# An antibody Fv against a Rhizobium DUF982 protein

A surface that mixes charged and oily side chains poses a double problem. A binder must cover the nonpolar groups while supplying partners for the polar groups it takes away from water. Here that surface is a patch of helices and loops on a DUF982 domain-containing protein from an unclassified Rhizobium. All structures and binding outcomes are predictions from modeled complexes, not measurements.

Target sequence: MAFAPLGIAAQNGDEIHSINSIAQAIEYLTTKWPIRYGDAFEEALQACVDGVKGRVSPEQVRSAFLKAADAARMRVIP

Starting antibody Fv: VH: QVQLQQSAAELARPGASVKMSCKASGYTFTKYYMHWIKQRPGQGLEWIGYINLGTGIAEYNQKFRDKTTLTADKSSSTAYMQLSSLTSEDSAVYYCARGPYLTTIFQYWGQGTLVTVSA VL: QAVVTQESALTTSPGETVTLTCRSSTGAVGDHHFANWVQEKPDHLFTGLIGGTSIRIPGVPARFSGSLIGDKAALTITGAQTEDEAIYFCALATLTYWVFGGGTKLTVL

Computed backbone of the complex, before any changes:
Amino acid sequence: MAFAPLGIAAQNGDEIHSINSIAQAIEYLTTKWPIRYGDAFEEALQACVDGVKGRVSPEQVRSAFLKAADAARMRVIP
Amino acid sequence: QVQLQQSAAELARPGASVKMSCKASGYTFTKYYMHWIKQRPGQGLEWIGYINLGTGIAEYNQKFRDKTTLTADKSSSTAYMQLSSLTSEDSAVYYCARGPYLTTIFQYWGQGTLVTVSA
Amino acid sequence: QAVVTQESALTTSPGETVTLTCRSSTGAVGDHHFANWVQEKPDHLFTGLIGGTSIRIPGVPARFSGSLIGDKAALTITGAQTEDEAIYFCALATLTYWVFGGGTKLTVL
């Protein structure tokens, strides 16, 4: 379940991670996210669950992920 | 404050079905997840599943998938759990618990509904 | 699948700090398990304490805190009180699937 690639890094980090699938988004949200609470984080996690179950499109998951990245003040490279 | 009021105790025969309720008081019923938990005497807690109150979509512990049906009625702010094909193993206290998030799930608890299955 | 293990019982005294732990059979507990902690008092009175590993639920006394210690989730009660005598359960997630621990009976003497 792929979507248009994006690059993501922590605000102070040099390492850029490429994310282009729901599985990668889940892994990043659950293991590398700086703020694992709050509305934007939880909505992104819900979107990933819905994406895995086929209830929303991969691009809808990507959109929710980007909103959570913005709320967490992460650096995003489209 | 948020209160979860569960339906009265159930006495049922093997093979029957029971449907219990969990009525939420509060402003935003549809924003939350309702979880259901089983506790047998002298036993710990077993997570049964949850229903997303906004979407009506349920997720189940595989152990309970063929035993339980989770539903919700937005108009009455009530979540329901139906247990089918009852056996003595289903005798337990069943709790509803509400959490606002996927990661915070046990904020408020109902008082429990006792189900007793006897011949 | 996963078995979540807690101490069966712990004893403490008023004013002392006590730490309860929560271990997973599948490996180290991390923030991605989103540990929740729940208190059960007599007559099946359940109260949520902690969610998302360390997020204190509103209204819960500040003496309760959640954390990761080593490979386990932990609930720490700093300055235990006699009313904290209860059974404490943890629950760990794999995404949307939850498993409870067996519970720790805390005695405060």

Numbering runs sequentially along each chain. The prefixes H: and L: mark the binder's heavy and light chains, and target residues have no prefix.

In the starting design, which is the first lead, CDR-H3 lies against D39, E42, L45 and Q46, while CDR-H2 meets K53 and R55. The light chain covers I26, T30, R36, Y37, F41 and V49.

## H:I57P + H:Y101D + L:L95I

Per the model, H:I57P + H:Y101D + L:L95I probably lowers affinity. In the lead, H:I57 rests against R55, and L:L95 against I26 and V49. H:Y101 covers G38 and E42 and hydrogen-bonds to D39. The mutant has no reliable pose. An aspartate beside two target carboxylates may be repelled, but the three mutations cannot be judged separately.

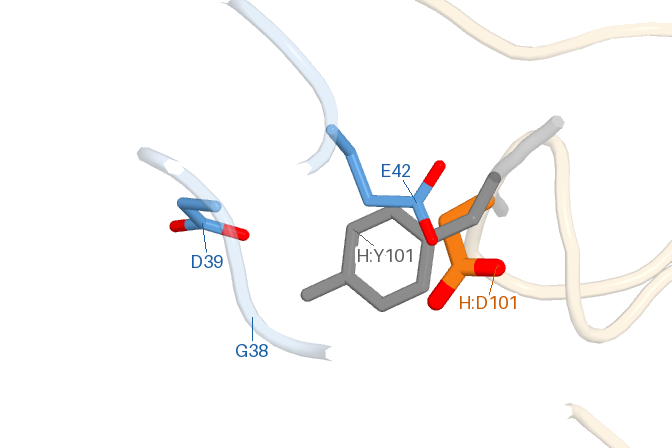
H:Y101D near G38, D39 and E42, overlaid on the earlier pose, with the old side chain gray, the new one orange and target residues blue. Here and below, any dashes link polar atoms that lie close in one sampled model; a bond that most other predictions lack is treated as absent in the text.

## H:Y33W

Taken on its own, H:Y33W appears in the model to disfavor binding. H:Y33, in CDR-H1, hydrogen-bonds to Q46, and with tryptophan the complex cannot be placed with confidence. The indole is bulkier and holds its donor in a different place, so it may be unable to reproduce that bond.

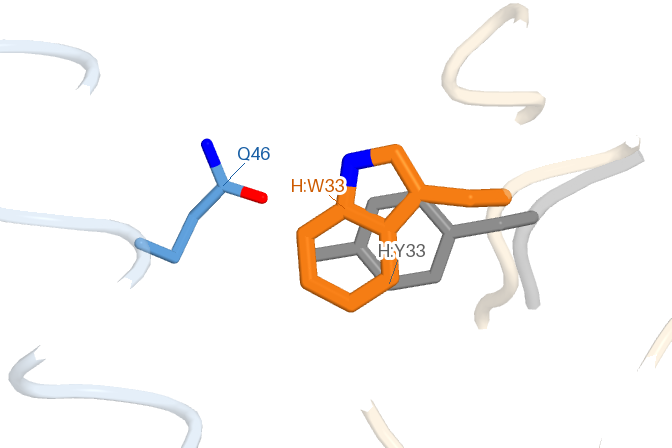
H:Y33W near Q46, overlaid on the earlier pose.

## H:Y33F + H:L102Y + L:I55R

The computed verdict on H:Y33F + H:L102Y + L:I55R is reduced binding. No dependable pose emerges. Phenylalanine lacks the hydroxyl that serves Q46. Tyrosine enlarges H:L102, which fits against L45 and Q46 while its backbone bonds to E42. Arginine puts a charge where L:I55, in CDR-L2, touches Y37. Any of these could contribute.

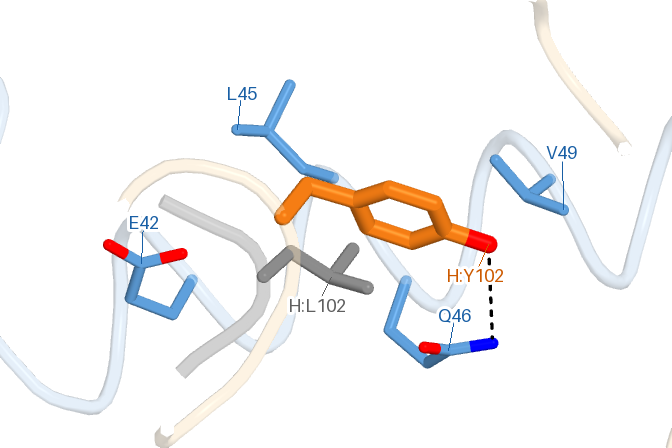
H:L102Y with E42, L45, Q46 and V49.

## H:G56L + L:W98R

On this prediction, H:G56L + L:W98R would make binding much stronger. Neither position, in CDR-H2 and CDR-L3 respectively, keeps a persistent contact with the target before or after, and L:T96 loses its contact with V49. The contacts therefore do not explain the gain, though an effect on loop shape is conceivable. Both mutations enter the current lead.

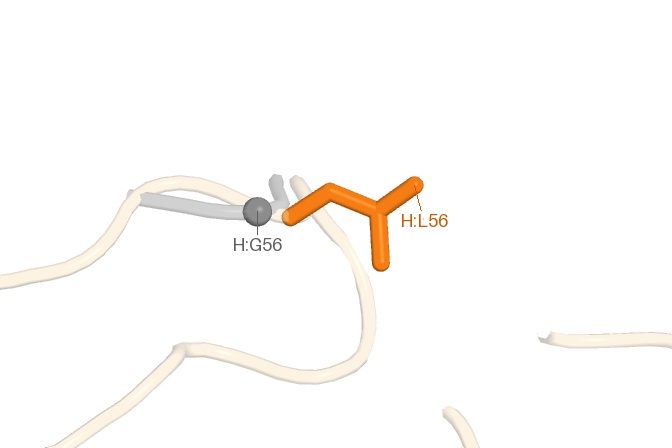
H:G56L, with no target residue near enough to draw.

## H:N52D + H:Y101L + L:F34Y

After H:N52D + H:Y101L + L:F34Y, the binder is expected to show a large loss in affinity relative to the current lead. Its pose is uncertain. H:N52, in CDR-H2, only grazes Q46, and aspartate adds a charge there. Leucine cannot make the bond from H:Y101 to D39. Tyrosine adds a hydroxyl to the CDR-L1 ring that lies against T30 and F41. The share of each is unknown.

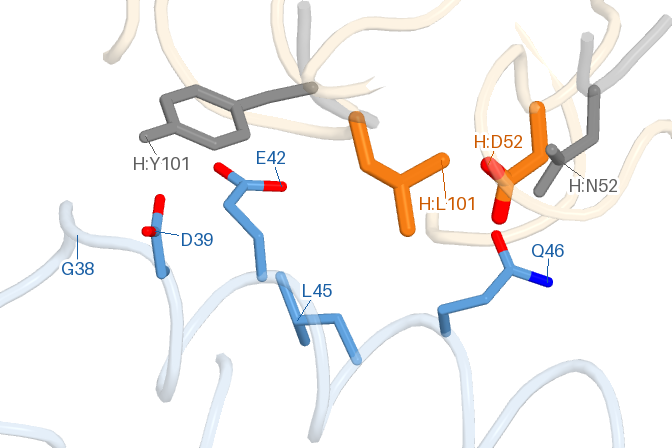
H:Y101L and H:N52D with G38, D39, E42, L45 and Q46.

## H:N52D + H:T103Y + L:L95I

H:N52D + H:T103Y + L:L95I appears to impair predicted binding severely. Again the model settles on no pose. The small H:T103 both touches and hydrogen-bonds to E42, an arrangement that a long aromatic side chain may not preserve. Isoleucine moves the branch point of L:L95, which now meets I26, L45 and V49. H:N52D and L:L95I have each appeared in two weaker mutants, but never alone.

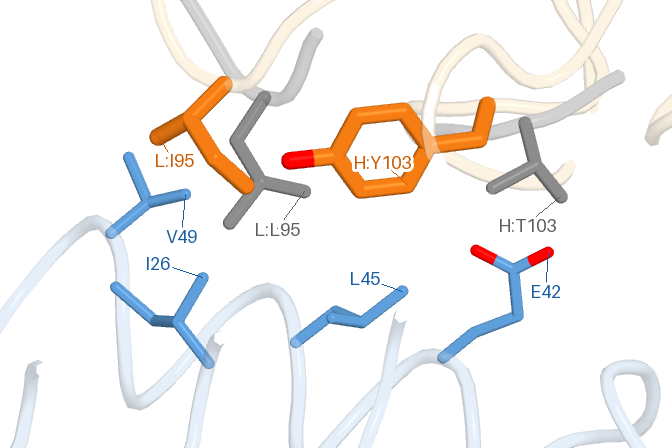
L:L95I and H:T103Y with I26, E42, L45 and V49.

## H:Y33V

Per the model, H:Y33V probably lowers affinity sharply. The hydrogen bond to Q46 disappears, and valine makes no lasting contact in its place. Together with the tryptophan result, this suggests that the position needs a polar group delivered at the right distance.

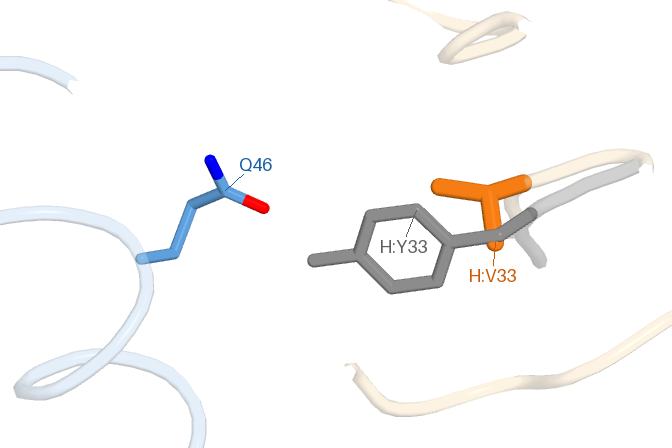
H:Y33V with Q46.

## L:H32R

Taken on its own, L:H32R appears to favor binding in the modeled complex. The histidine, in CDR-L1, leans on T30. Arginine instead touches T31 and forms a salt bridge with E27. Its length and dependable positive charge probably let it use an acidic group that histidine leaves unengaged. The mutation joins the current lead.

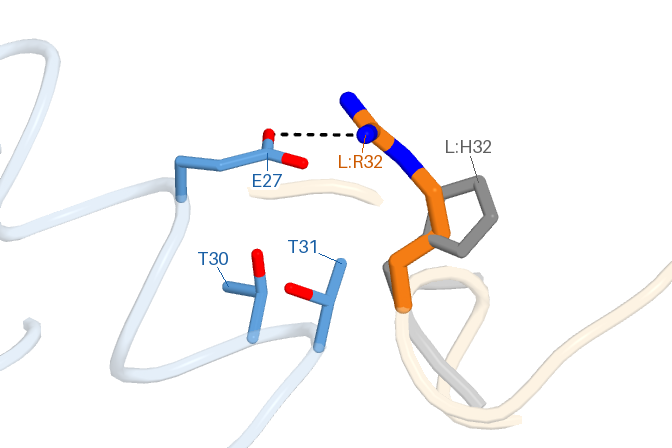
L:H32R with E27, T30 and T31.

## L:D31N + L:I55L

The predicted verdict on L:D31N + L:I55L is essentially unchanged binding. L:D31 lies against R36 and forms a salt bridge with it, whereas the neutral asparagine makes a backbone hydrogen bond to that residue. Leucine keeps the contact with Y37. Unless the two effects cancel, this salt bridge seems replaceable. The current lead stays as it is.

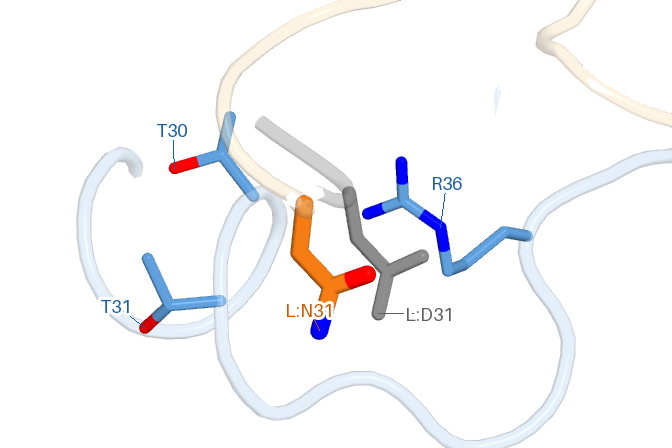
L:D31N with T30, T31 and R36.

## H:I57M + H:Y101Q + L:F34P

On this prediction, H:I57M + H:Y101Q + L:F34P would make binding much weaker. The mutant yields no trustworthy pose. Methionine is a more flexible neighbor for R55, and glutamine offers hydrogen bonding without the flat face of H:Y101. Proline removes the ring that now touches T30, R36 and F41, and also constrains the backbone. Losing two aromatic contacts is a plausible cause, though neither is isolated.

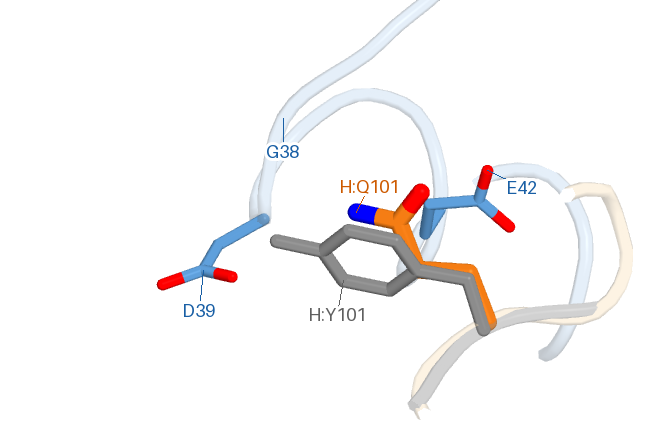
H:Y101Q near G38, D39 and E42, overlaid on the earlier pose.

## H:Y101S

After H:Y101S, the binder is predicted to show a loss in affinity relative to the current lead. Serine still touches E42 but gives up G38 and the bond to D39, so a hydroxyl on a short side chain seems insufficient.

The effects spread. H:L102 loses its backbone bond to E42, H:T103 its packing against E42, and L:F34 its contact with F41. New contacts of H:E59 with K53 and L:T96 with V49 evidently do not compensate. The tyrosine may help to seat its neighbors.

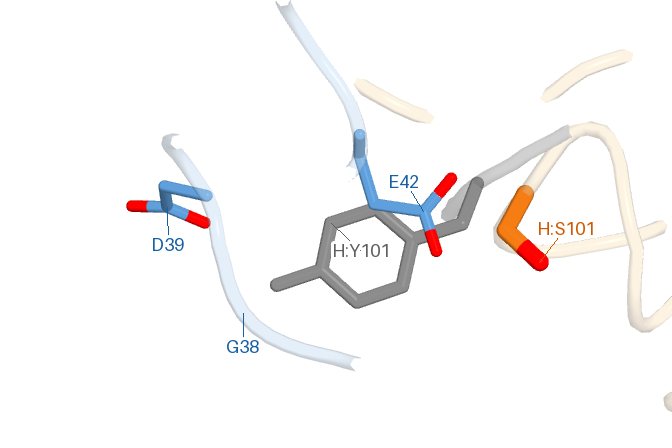
H:Y101S with G38, D39 and E42.

## H:T104I + H:I105P + L:H33Q

H:T104I + H:I105P + L:H33Q appears, by prediction, to improve binding. The two CDR-H3 positions have no stable target contact in either form, and L:Q33 merely brushes R36, which the histidine did not regularly reach. Nearby, L:R32 gains a backbone-to-backbone hydrogen bond with T30, while L:D31 loses both its packing and its salt bridge with R36. A slight resettling of CDR-L1 may be involved, but no single mutation can take the credit. All three pass into the current lead.

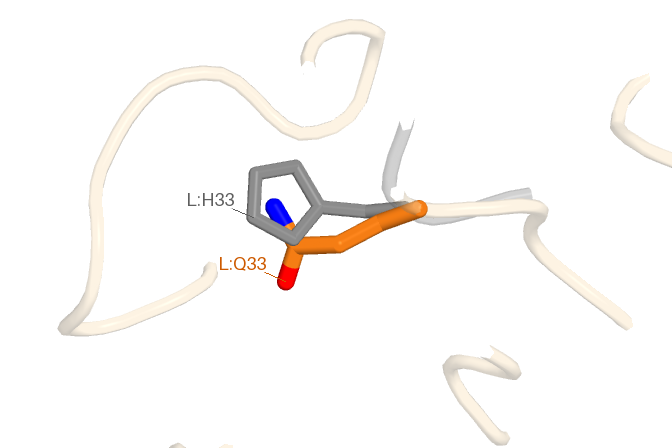
L:H33Q, with no target residue near enough to draw.

## H:Y101I

Per the model, H:Y101I probably lowers affinity greatly. The tyrosine bonds to D39 and lies against E42, and with isoleucine no convincing pose is found. A branched hydrocarbon offers nothing to either carboxylate. Since serine also falls short, the site seems to favor reach, a flat ring and a donor together.

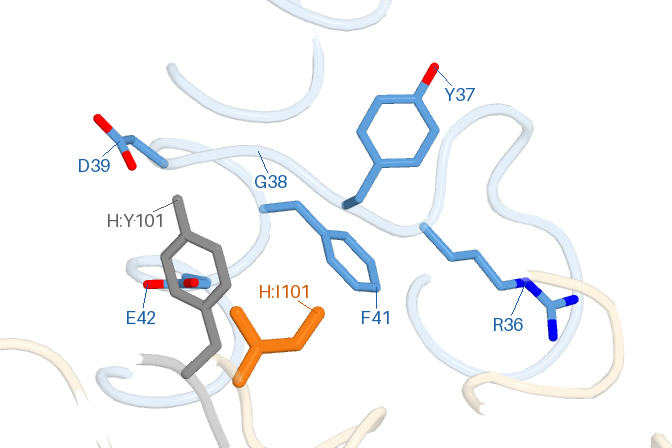
H:Y101I with R36, Y37, G38, D39, F41 and E42.

## H:Y33Q

Taken on its own, H:Y33Q appears roughly binding-neutral in the model. Glutamine keeps the hydrogen bond to Q46. Elsewhere, L:L95 gains a contact with T30 and H:L102 loses its backbone bond to E42. Set beside valine and tryptophan, this suggests that a well-placed polar group matters more here than an aromatic ring. The current lead retains tyrosine.

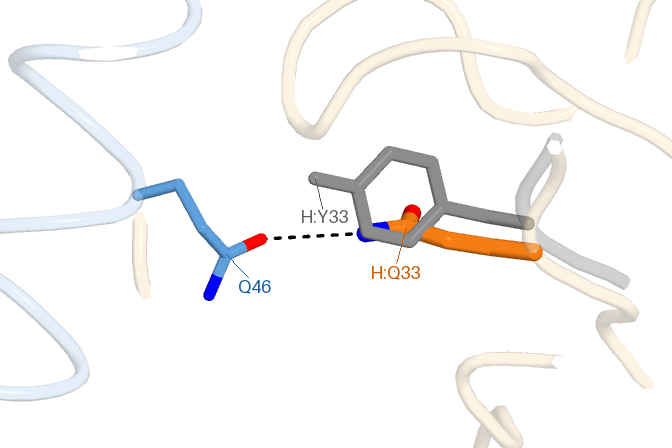
H:Y33Q with Q46.

## H:E59Y + L:Q33R + L:L95K

The modeled verdict on H:E59Y + L:Q33R + L:L95K is greatly reduced binding. The binder adopts a different pose. H:Y59 touches P78, in place of the glutamate's salt bridges with K53 and R55. L:K95 meets I77 instead of I26, L45 and V49, and L:R33 has no regular partner. Removing a complementary charge while bringing lysine to an oily patch could well dislodge the binder, though the effects are not separated.

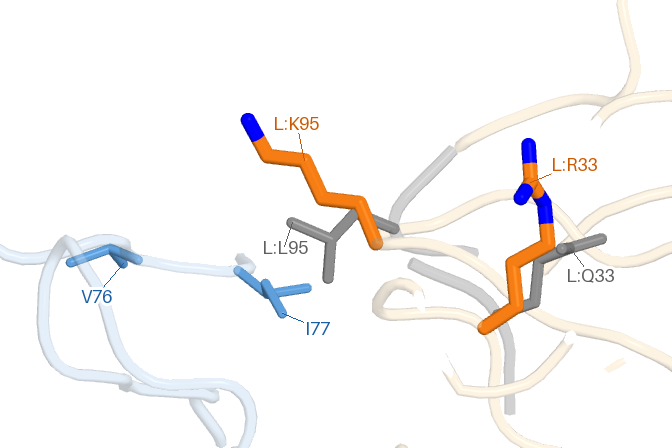
L:L95K and L:Q33R with V76 and I77, the old binder overlaid on the new pose.

## The final design

The best design carries H:G56L + H:T104I + H:I105P + L:H32R + L:H33Q + L:W98R. It is predicted to bind far better than the starting Fv, and its interface is modeled with confidence.

Final sequence: VH: QVQLQQSAAELARPGASVKMSCKASGYTFTKYYMHWIKQRPGQGLEWIGYINLGTLIAEYNQKFRDKTTLTADKSSSTAYMQLSSLTSEDSAVYYCARGPYLTIPFQYWGQGTLVTVSA VL: QAVVTQESALTTSPGETVTLTCRSSTGAVGDRQFANWVQEKPDHLFTGLIGGTSIRIPGVPARFSGSLIGDKAALTITGAQTEDEAIYFCALATLTYRVFGGGTKLTVL

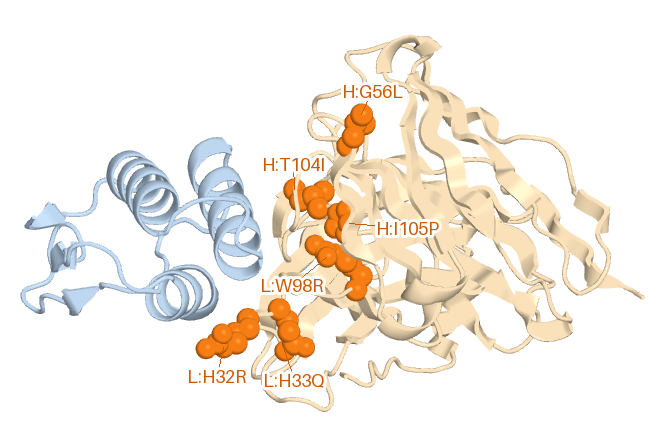
The final complex, with the target pale blue, the binder pale orange and side chains that differ from the start as orange spheres.

## What this target asks of a binder

The single mutants give the firmest guidance. The predictions favor tyrosine at H:101 against D39 and E42, arginine at L:32 to pair with E27, and a hydrogen-bonding tyrosine or glutamine at H:33 for Q46. They disfavor serine or isoleucine at H:101, and valine or tryptophan at H:33.

Evidence from combined mutations is less direct. It favors keeping H:L102 and L:L95 over the nonpolar patch around L45, the small hydroxyl-bearing H:T103 at E42, and the ring of L:F34 against R36 and F41. It also favors H:E59 opposite K53 and R55, with H:I57 alongside. Either isoleucine or leucine seems acceptable at L:55 against Y37, and a salt bridge to R36 appears optional.

Positions with little or no target contact also contribute predicted gains, for reasons that remain unclear. At the interface itself, the predictions counsel against bringing acids to D39 and E42, placing a charge on the oily patch, or enlarging the closely fitted residues of CDR-H3.